The site on the N-terminal domain of RsbRD, an RsbT co-antagonist protein from Desulfonatronum, posed a problem of mixed chemistry. Its helices and loops set aromatic and aliphatic side chains among charged and polar ones, and a binder had to cover greasy surface without stranding polar groups away from water.

Target sequence: MTNDIIELLKENRSMLVERWTEATLRTYPSESARFYSKEKDQFLNPVGHAMGKGLSEIFDAMLAGLDVQQIRPMLDSMVRIRAVQGFAPSNSLAFLLFIKKIIRDELGAEIQSKGLEKQLAAFEERVDGVLLVAFDVYAQCRQTLSDIKNSEFINRHTQLLKRANLMSEETRLS

Starting design, a 65-residue minibinder with three helices: MSEEAIKELDELADNVIPFLPSEKTKEIVRKKAKAYKKLAKKKTTPEGKLIVINKFIIVLAEILQ

This is the structural model for those sequences.
Amino acid sequence: MTNDIIELLKENRSMLVERWTEATLRTYPSESARFYSKEKDQFLNPVGHAMGKGLSEIFDAMLAGLDVQQIRPMLDSMVRIRAVQGFAPSNSLAFLLFIKKIIRDELGAEIQSKGLEKQLAAFEERVDGVLLVAFDVYAQCRQTLSDIKNSEFINRHTQLLKRANLMSEETRLS
Amino acid sequence: MSEEAIKELDELADNVIPFLPSEKTKEIVRKKAKAYKKLAKKKTTPEGKLIVINKFIIVLAEILQ
Repeated sequence: MTNDIIELLKENRSMLVERWTEATLRTYPSESARFYSKEKDQFLNPVGHAMGKGLSEIFDAMLAGLDVQQIRPMLDSMVRIRAVQGFAPSNSLAFLLFIKKIIRDELGAEIQSKGLEKQLAAFEERVDGVLLVAFDVYAQCRQTLSDIKNSEFINRHTQLLKRANLMSEETRLS
Repeated sequence: MSEEAIKELDELADNVIPFLPSEKTKEIVRKKAKAYKKLAKKKTTPEGKLIVINKFIIVLAEILQ
């Protein structure tokens, strides 16, 4: 008997992730949405592949109860792609919330008959946590002034100058 | 249409370039945008042009990492 929301979601994983991916790809303009949804070859459609893989990984991580910071790397590719495409922050990230409606649309009657509404609400809080981390990733993509990025930029330039000086020294000694 | 794909590739580059940390990285993106526009012009179908645009999006997302 599946009186556990996590087991119910696991039983329906493939369908839920497929619907989540399809809904996410439909946020693109009609011609792009059609191509992204129909083209299954990952080398011809890397955007569609990145969305499907990322949503699958995030779904599994939420089922496993992983900390939202452990989920952050799974968000990177998807959120960076959306940021590159120039969507407003809400439009860029709202796709992470689609899973809530999808679960209720597909499994709502079963969830109600088994009395799982509180457990579902707790699962949906994990989705909210994922969205908050995704917003941090999005903001980082759109802003170039983080202290960490500035430090890495300075270090990279310093290393390039050292290599240039080393190349000069090697040329003189040869 | 070639004109629409060219405009989209320019818009993608314009969305990203202001947020890049150095002029060296900005120039890399400008050169890549030029190359992807040439590639899109060679494609004879809308699907071929979308493939080129899709690949450029991934390149830009990796550069932002």

All structures and outcomes here were computed, and none was tested in the laboratory. Each trial mutated the working design, the best binder up to that point, and was compared with it. At the outset, the binder could not be placed on the target with confidence.

## Trial 1: N15D and A61E

N15D in binder helix 1 and A61E in helix 3 were predicted to diminish binding. Both added negative charge, but with no reliable pose before or after, contacts could not explain the result. The pair was dropped.

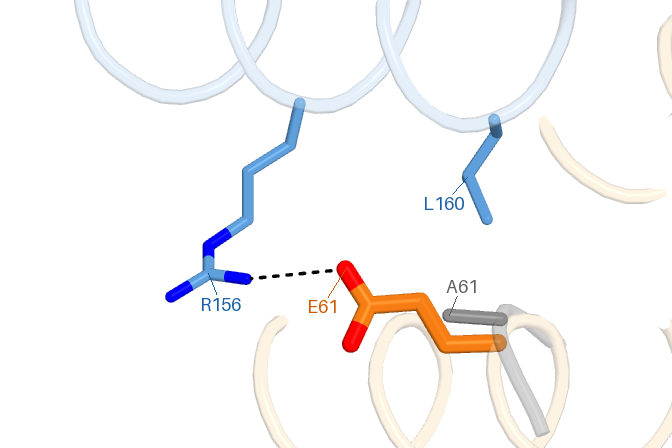
A61E near target R156 and L160, with the old binder laid onto the new pose; close-ups show the old side chain gray, the new one orange and target residues blue. Dashes in these pictures mark polar contacts in a single prediction; the text counts only contacts that most of the models share.

## Trial 2: L20Q and I51V

L20Q, in the loop after helix 1, and I51V, in helix 3, gave a predicted loss. Each removed hydrophobic bulk, though the binder's placement remained too uncertain to say where that mattered. Neither was kept.

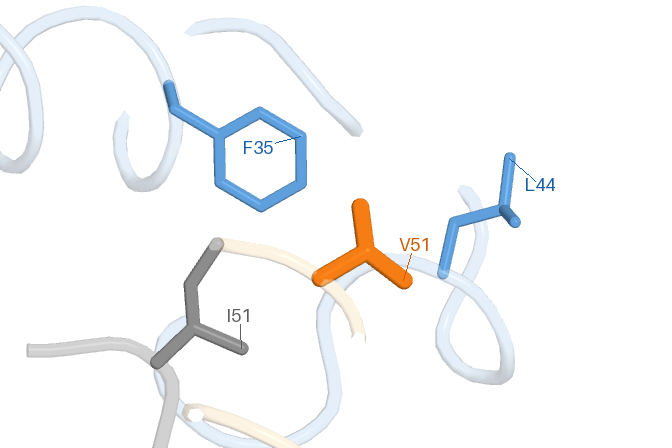
I51V with target F35 and L44, the old binder superimposed on the new pose.

## Trial 3: P21V and N54I

With P21V in the same loop and N54I in helix 3, predicted affinity fell. The loop gave up a rigid proline and the helix a polar amide, but again there was no trustworthy pose to interpret. The starting sequence stayed.

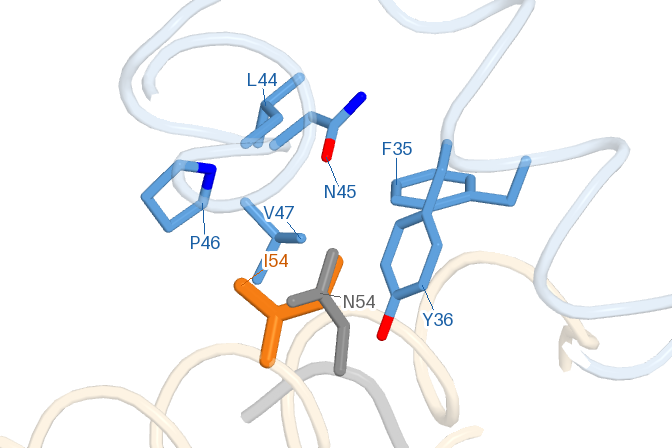
N54I among target F35, Y36, L44, P46 and V47.

## Trial 4: F19M and A61K

F19M in helix 1 and A61K in helix 3 were predicted to boost binding. A confident pose appeared for the first time. M19 lay against target R142, and its backbone formed a hydrogen bond with T144. K61 hydrogen-bonded to target S77 and rested on R80 and I81, a dual role suited to lysine's hydrocarbon stem and polar tip. Either mutation could have settled the pose, and both entered the working design.

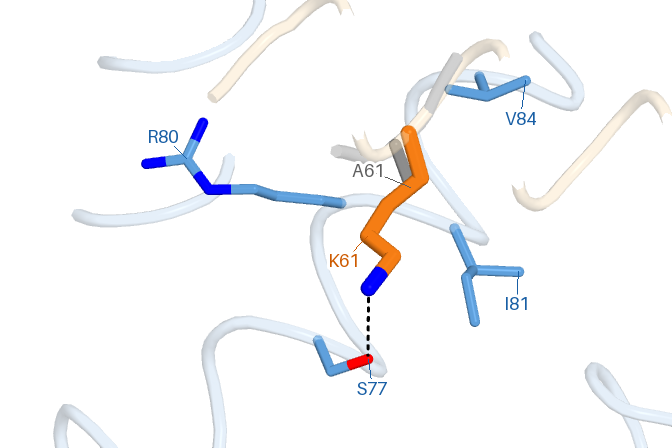
A61K beside target S77, R80, I81 and V84.

## Trial 5: E11R and K61V

The modelled interface improved with E11R in helix 1 and K61V in helix 3. E11 had lacked a stable partner, whereas R11 donated a hydrogen bond to the backbone of target Q85. V61 gave up the bond to S77 but kept R80 and I81 and added V84, suggesting that a compact hydrophobe suited this patch. Although binder I58 lost contact with target V47, both mutations were carried forward.

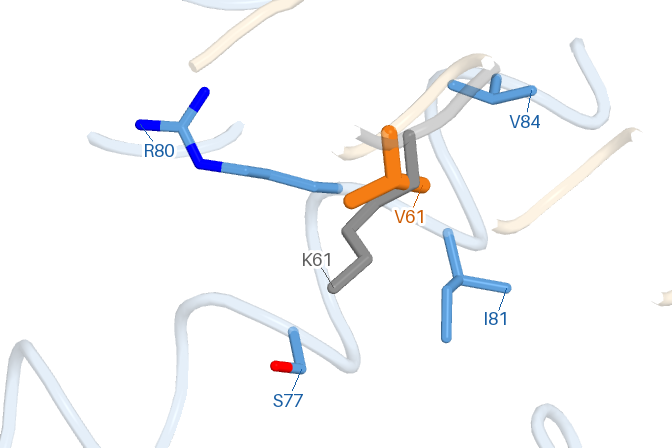
K61V with target S77, R80, I81 and V84.

## Trial 6: R11E and T25E

Reverting position 11 with R11E, alongside T25E in helix 2, brought a predicted loss. The hydrogen bond to the target's Q85 backbone disappeared, as a carboxylate has no hydrogen to offer a carbonyl. Position 25 had no lasting target contact in either form, so the arginine was the likelier cause, though it was not tested alone. R11 and T25 were retained.

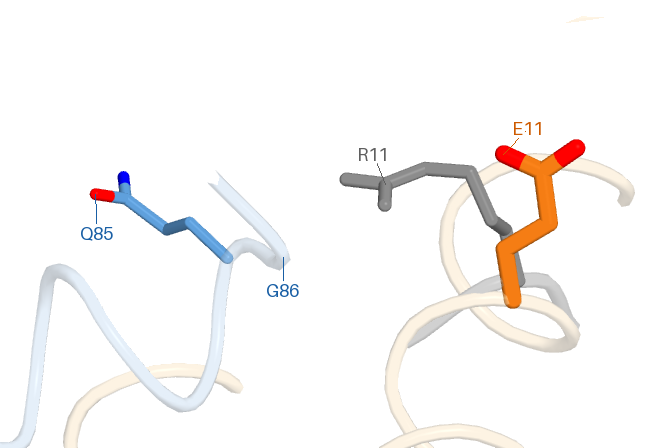
R11E near target Q85 and G86.

## Trial 7: P21T and L60V

Predicted affinity fell sharply with P21T in the loop and L60V in helix 3. T21 reached target L145, where proline had held no consistent contact, V60 still met target V84 as leucine had, and binder E47 gained target F35. These contacts did not account for the drop. A looser loop or valine's poorer helix propensity may have contributed, and the variant was discarded.

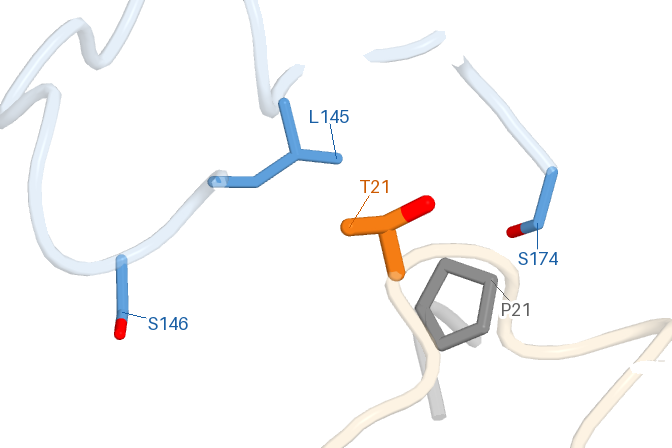
P21T with target L145, S146 and S174.

## Trial 8: P18Y and L60V

P18Y in helix 1, paired with L60V, produced a large predicted loss. P18 had only grazed target T144, while Y18 leaned on L145. The shortened V60 hardly reached target V84, and binder N54 lost target P46. Two large losses sharing L60V suggested that leucine's length mattered, although each had a second mutation that could have been responsible. The working design kept P18 and L60.

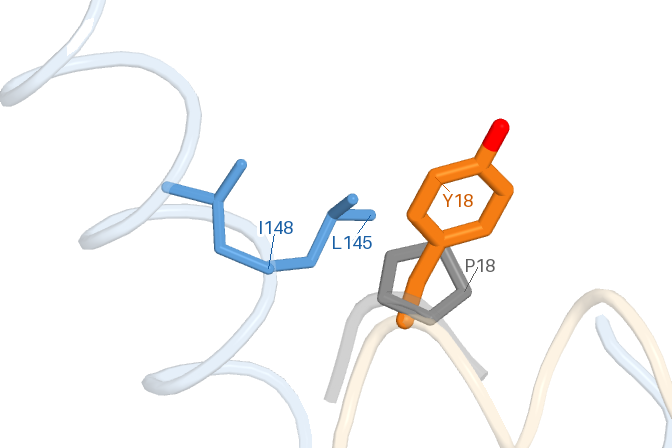
P18Y beside target L145 and I148.

## Trial 9: M19L and L20F

The modelled interface deteriorated with M19L and L20F, at the end of helix 1 and in the adjoining loop. M19 had been resting on target C141 and R142, and L19 met L145 instead. Neither residue at position 20 engaged the target consistently. Branched leucine may have fitted less well than flexible methionine, or phenylalanine may have disturbed the loop. Both were rejected.

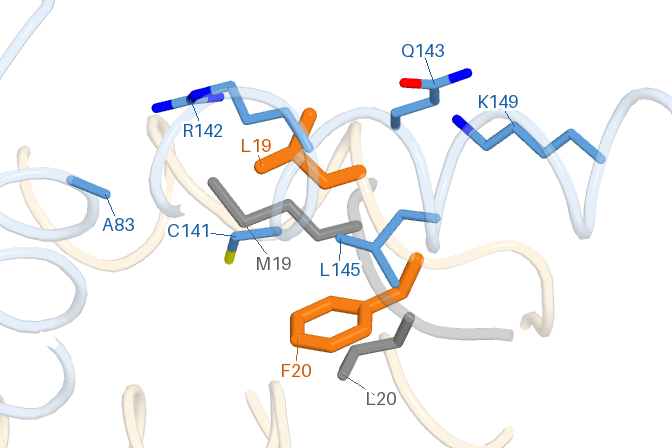
M19L and L20F near target C141, R142 and L145.

## Trial 10: K55R and I58M

K55R and I58M, both in helix 3, yielded a predicted gain. K55 had brushed target F43, and R55 found no regular partner. M58 covered target P46 and I81, just as isoleucine had. The contacts offered no clear explanation, though methionine may have adapted better to those two nonpolar residues. The pair joined the working design.

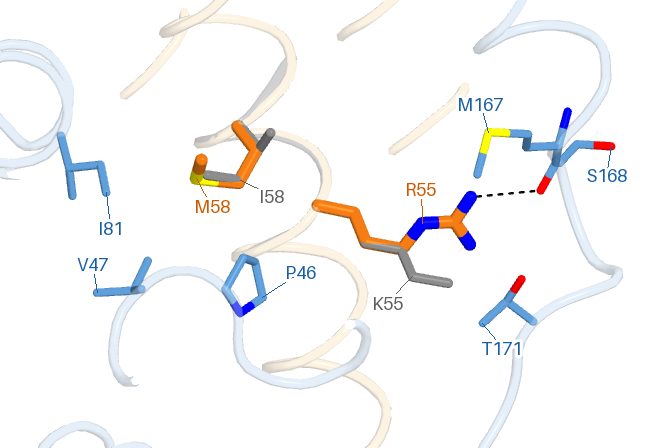
I58M and K55R with target P46, V47 and I81, the old binder overlaid on the new pose.

## Trial 11: V61I and E62F

V61I and E62F, neighbors in helix 3, were predicted to diminish binding. Despite its extra carbon, I61 kept only target R80 and I81 and lost V84. F62, like the glutamate before it, had no persistent target contact, so the added ring apparently bought no packing. Neither mutation was adopted.

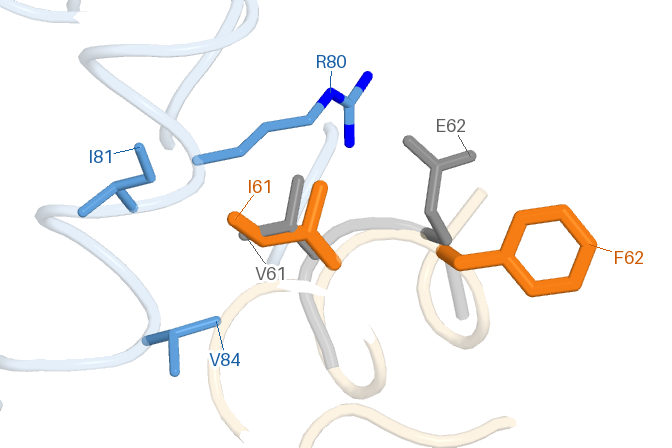
V61I and E62F near target R80, I81 and V84, with the old binder laid onto the new pose.

## Trial 12: K42G and V61A

Predicted affinity fell with K42G in helix 2 and V61A in helix 3. Position 42 stayed clear of the target, though glycine can weaken a helix. A61 retained target R80 and I81 and made a backbone hydrogen bond to R80, but lost V84. Binder N54 exchanged its hydrogen bond and packing with target Y36 for a bond to the V47 backbone, and M58 also picked up V47. Valine seemed a better size at position 61 than alanine or isoleucine, though neither was tried alone. The working design was unchanged.

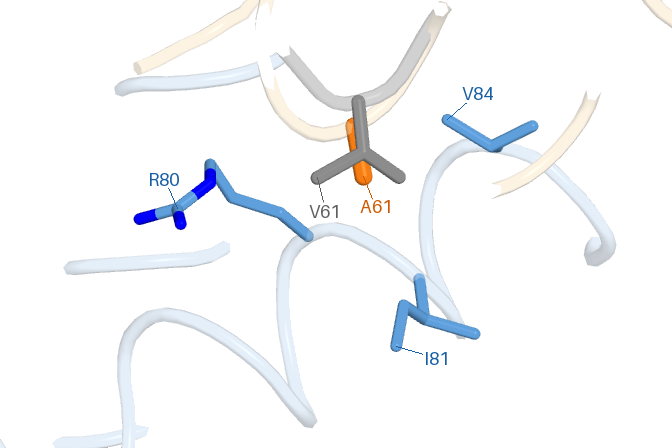
V61A with target R80, I81 and V84.

## Trial 13: R11Y and R55Y

The modelled interface deteriorated badly with R11Y in helix 1 and R55Y in helix 3. Y11 sat against target G86 without arginine's hydrogen bond to Q85. Y55, replacing an unengaged arginine, bonded to the backbone of target F43 and packed against F43 and P46, while binder V61 lost target V84. The new aromatic contacts apparently could not offset the losses around V84 and Q85, so both arginines stayed.

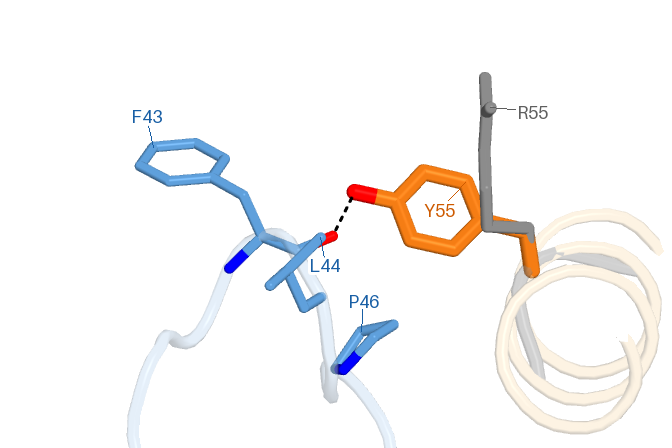
R55Y beside target F43, L44 and P46, the old binder superimposed on the new pose.

## Trial 14: L39Q and I63T

L39Q in helix 2 and I63T in helix 3 left predicted affinity essentially unchanged. Neither position had a stable target contact before or after, which probably explained why polar replacements were tolerated. They were not carried forward.

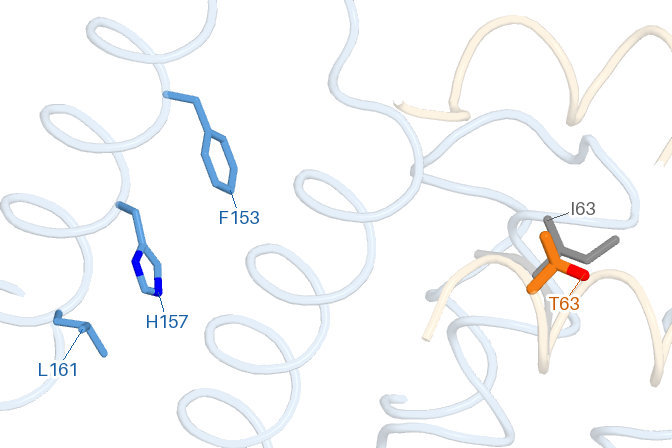
I63T with target F153, H157 and L161.

## Trial 15: K32L and L39Y

K32L and L39Y, both in helix 2, were predicted to diminish binding severely. Neither position had engaged the target before. Now the pose shifted: L32 lay on target L161, Y39 skimmed M167, and binder E62 formed a salt bridge with target R156. The altered face of helix 2 may have drawn the binder into a poorer arrangement. The variant was set aside.

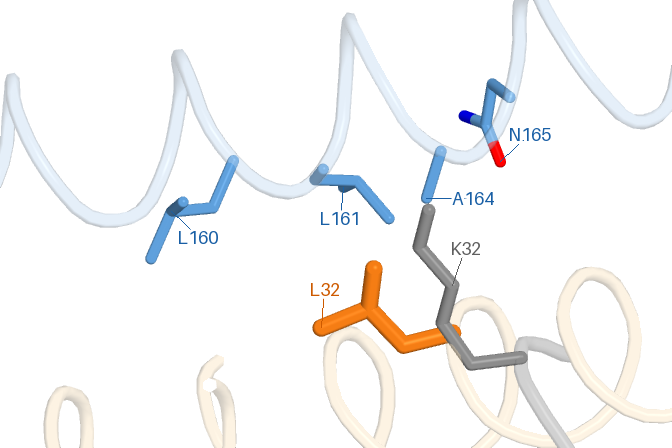
K32L among target L160, L161, A164 and N165.

## Trial 16: E47R and L50F

Predicted affinity rose with E47R and L50F in helix 3. E47 had made only glancing contact with target F35, whereas R47 formed a salt bridge with target E39. L50 had rested on target E31 and F35, and F50 lay on S32 and F35. Complementary charge and ring-to-ring packing were both plausible contributors, and the two mutations were kept together.

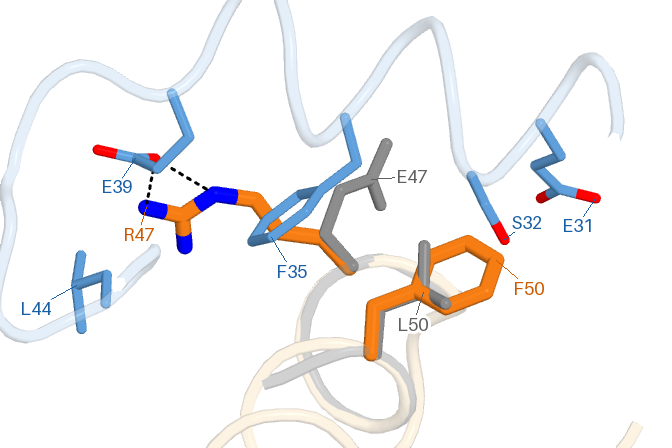
L50F and E47R with target E31, S32, F35 and E39.

## Trial 17: M1G and P18A

M1G at the N-terminus and P18A in helix 1 gave a predicted gain. Position 1 had no sustained target contact either way. A18 made lighter contact with target L145 than proline had, and binder M19 lost target R142, so the contacts did not explain the result. Alanine may have steadied the helix by restoring a backbone NH. Both mutations were kept.

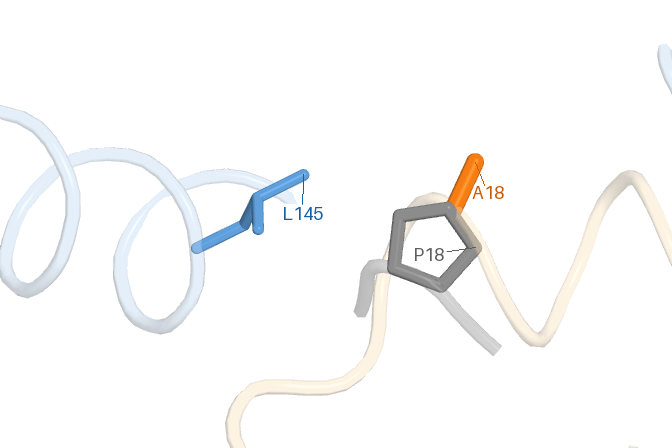
P18A beside target L145.

## What the predictions favored

The best design came from trial 17 and carried M1G, E11R, P18A, F19M, E47R, L50F, K55R, I58M and A61V. Its interface was modelled with confidence, and its predicted binding was far better than that of the starting design.

Final sequence: GSEEAIKELDRLADNVIAMLPSEKTKEIVRKKAKAYKKLAKKKTTPRGKFIVINRFIMVLVEILQ

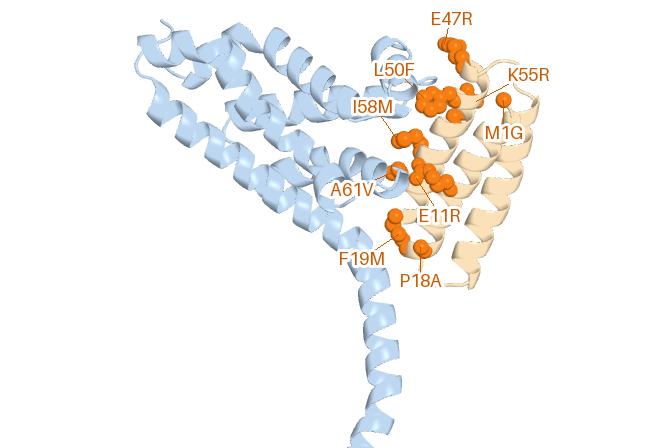
The final complex, with the target pale blue, the binder pale orange and side chains that differ from the start as orange spheres.

The predictions favored a hydrophobic cluster around target V84, supplied by binder L12, V16 and L60, with hydrogen-bond donors alongside: R11 to the target's Q85 backbone and N15 to the backbone of A83 and V84. Nearby, a compact V61 covered target R80 and I81, a flexible M58 spanned P46 and I81, and Q65 rested on R80. Binder P21 met target I148.

At the target's aromatic patch, the models favored a ring at binder position 50 against S32, F35 and Y36, and an aliphatic I51 against F35 and L44. The amide of N54 hydrogen-bonded to target Y36, and a positive charge at position 47 paired with target E39.

Because mutations came in pairs, these preferences remained inferences. The predictions argued against shortening L60, replacing R11, resizing V61 or making helix 2 more hydrophobic at position 32. They also warned against chasing extra contacts, since every large predicted loss came with new ones.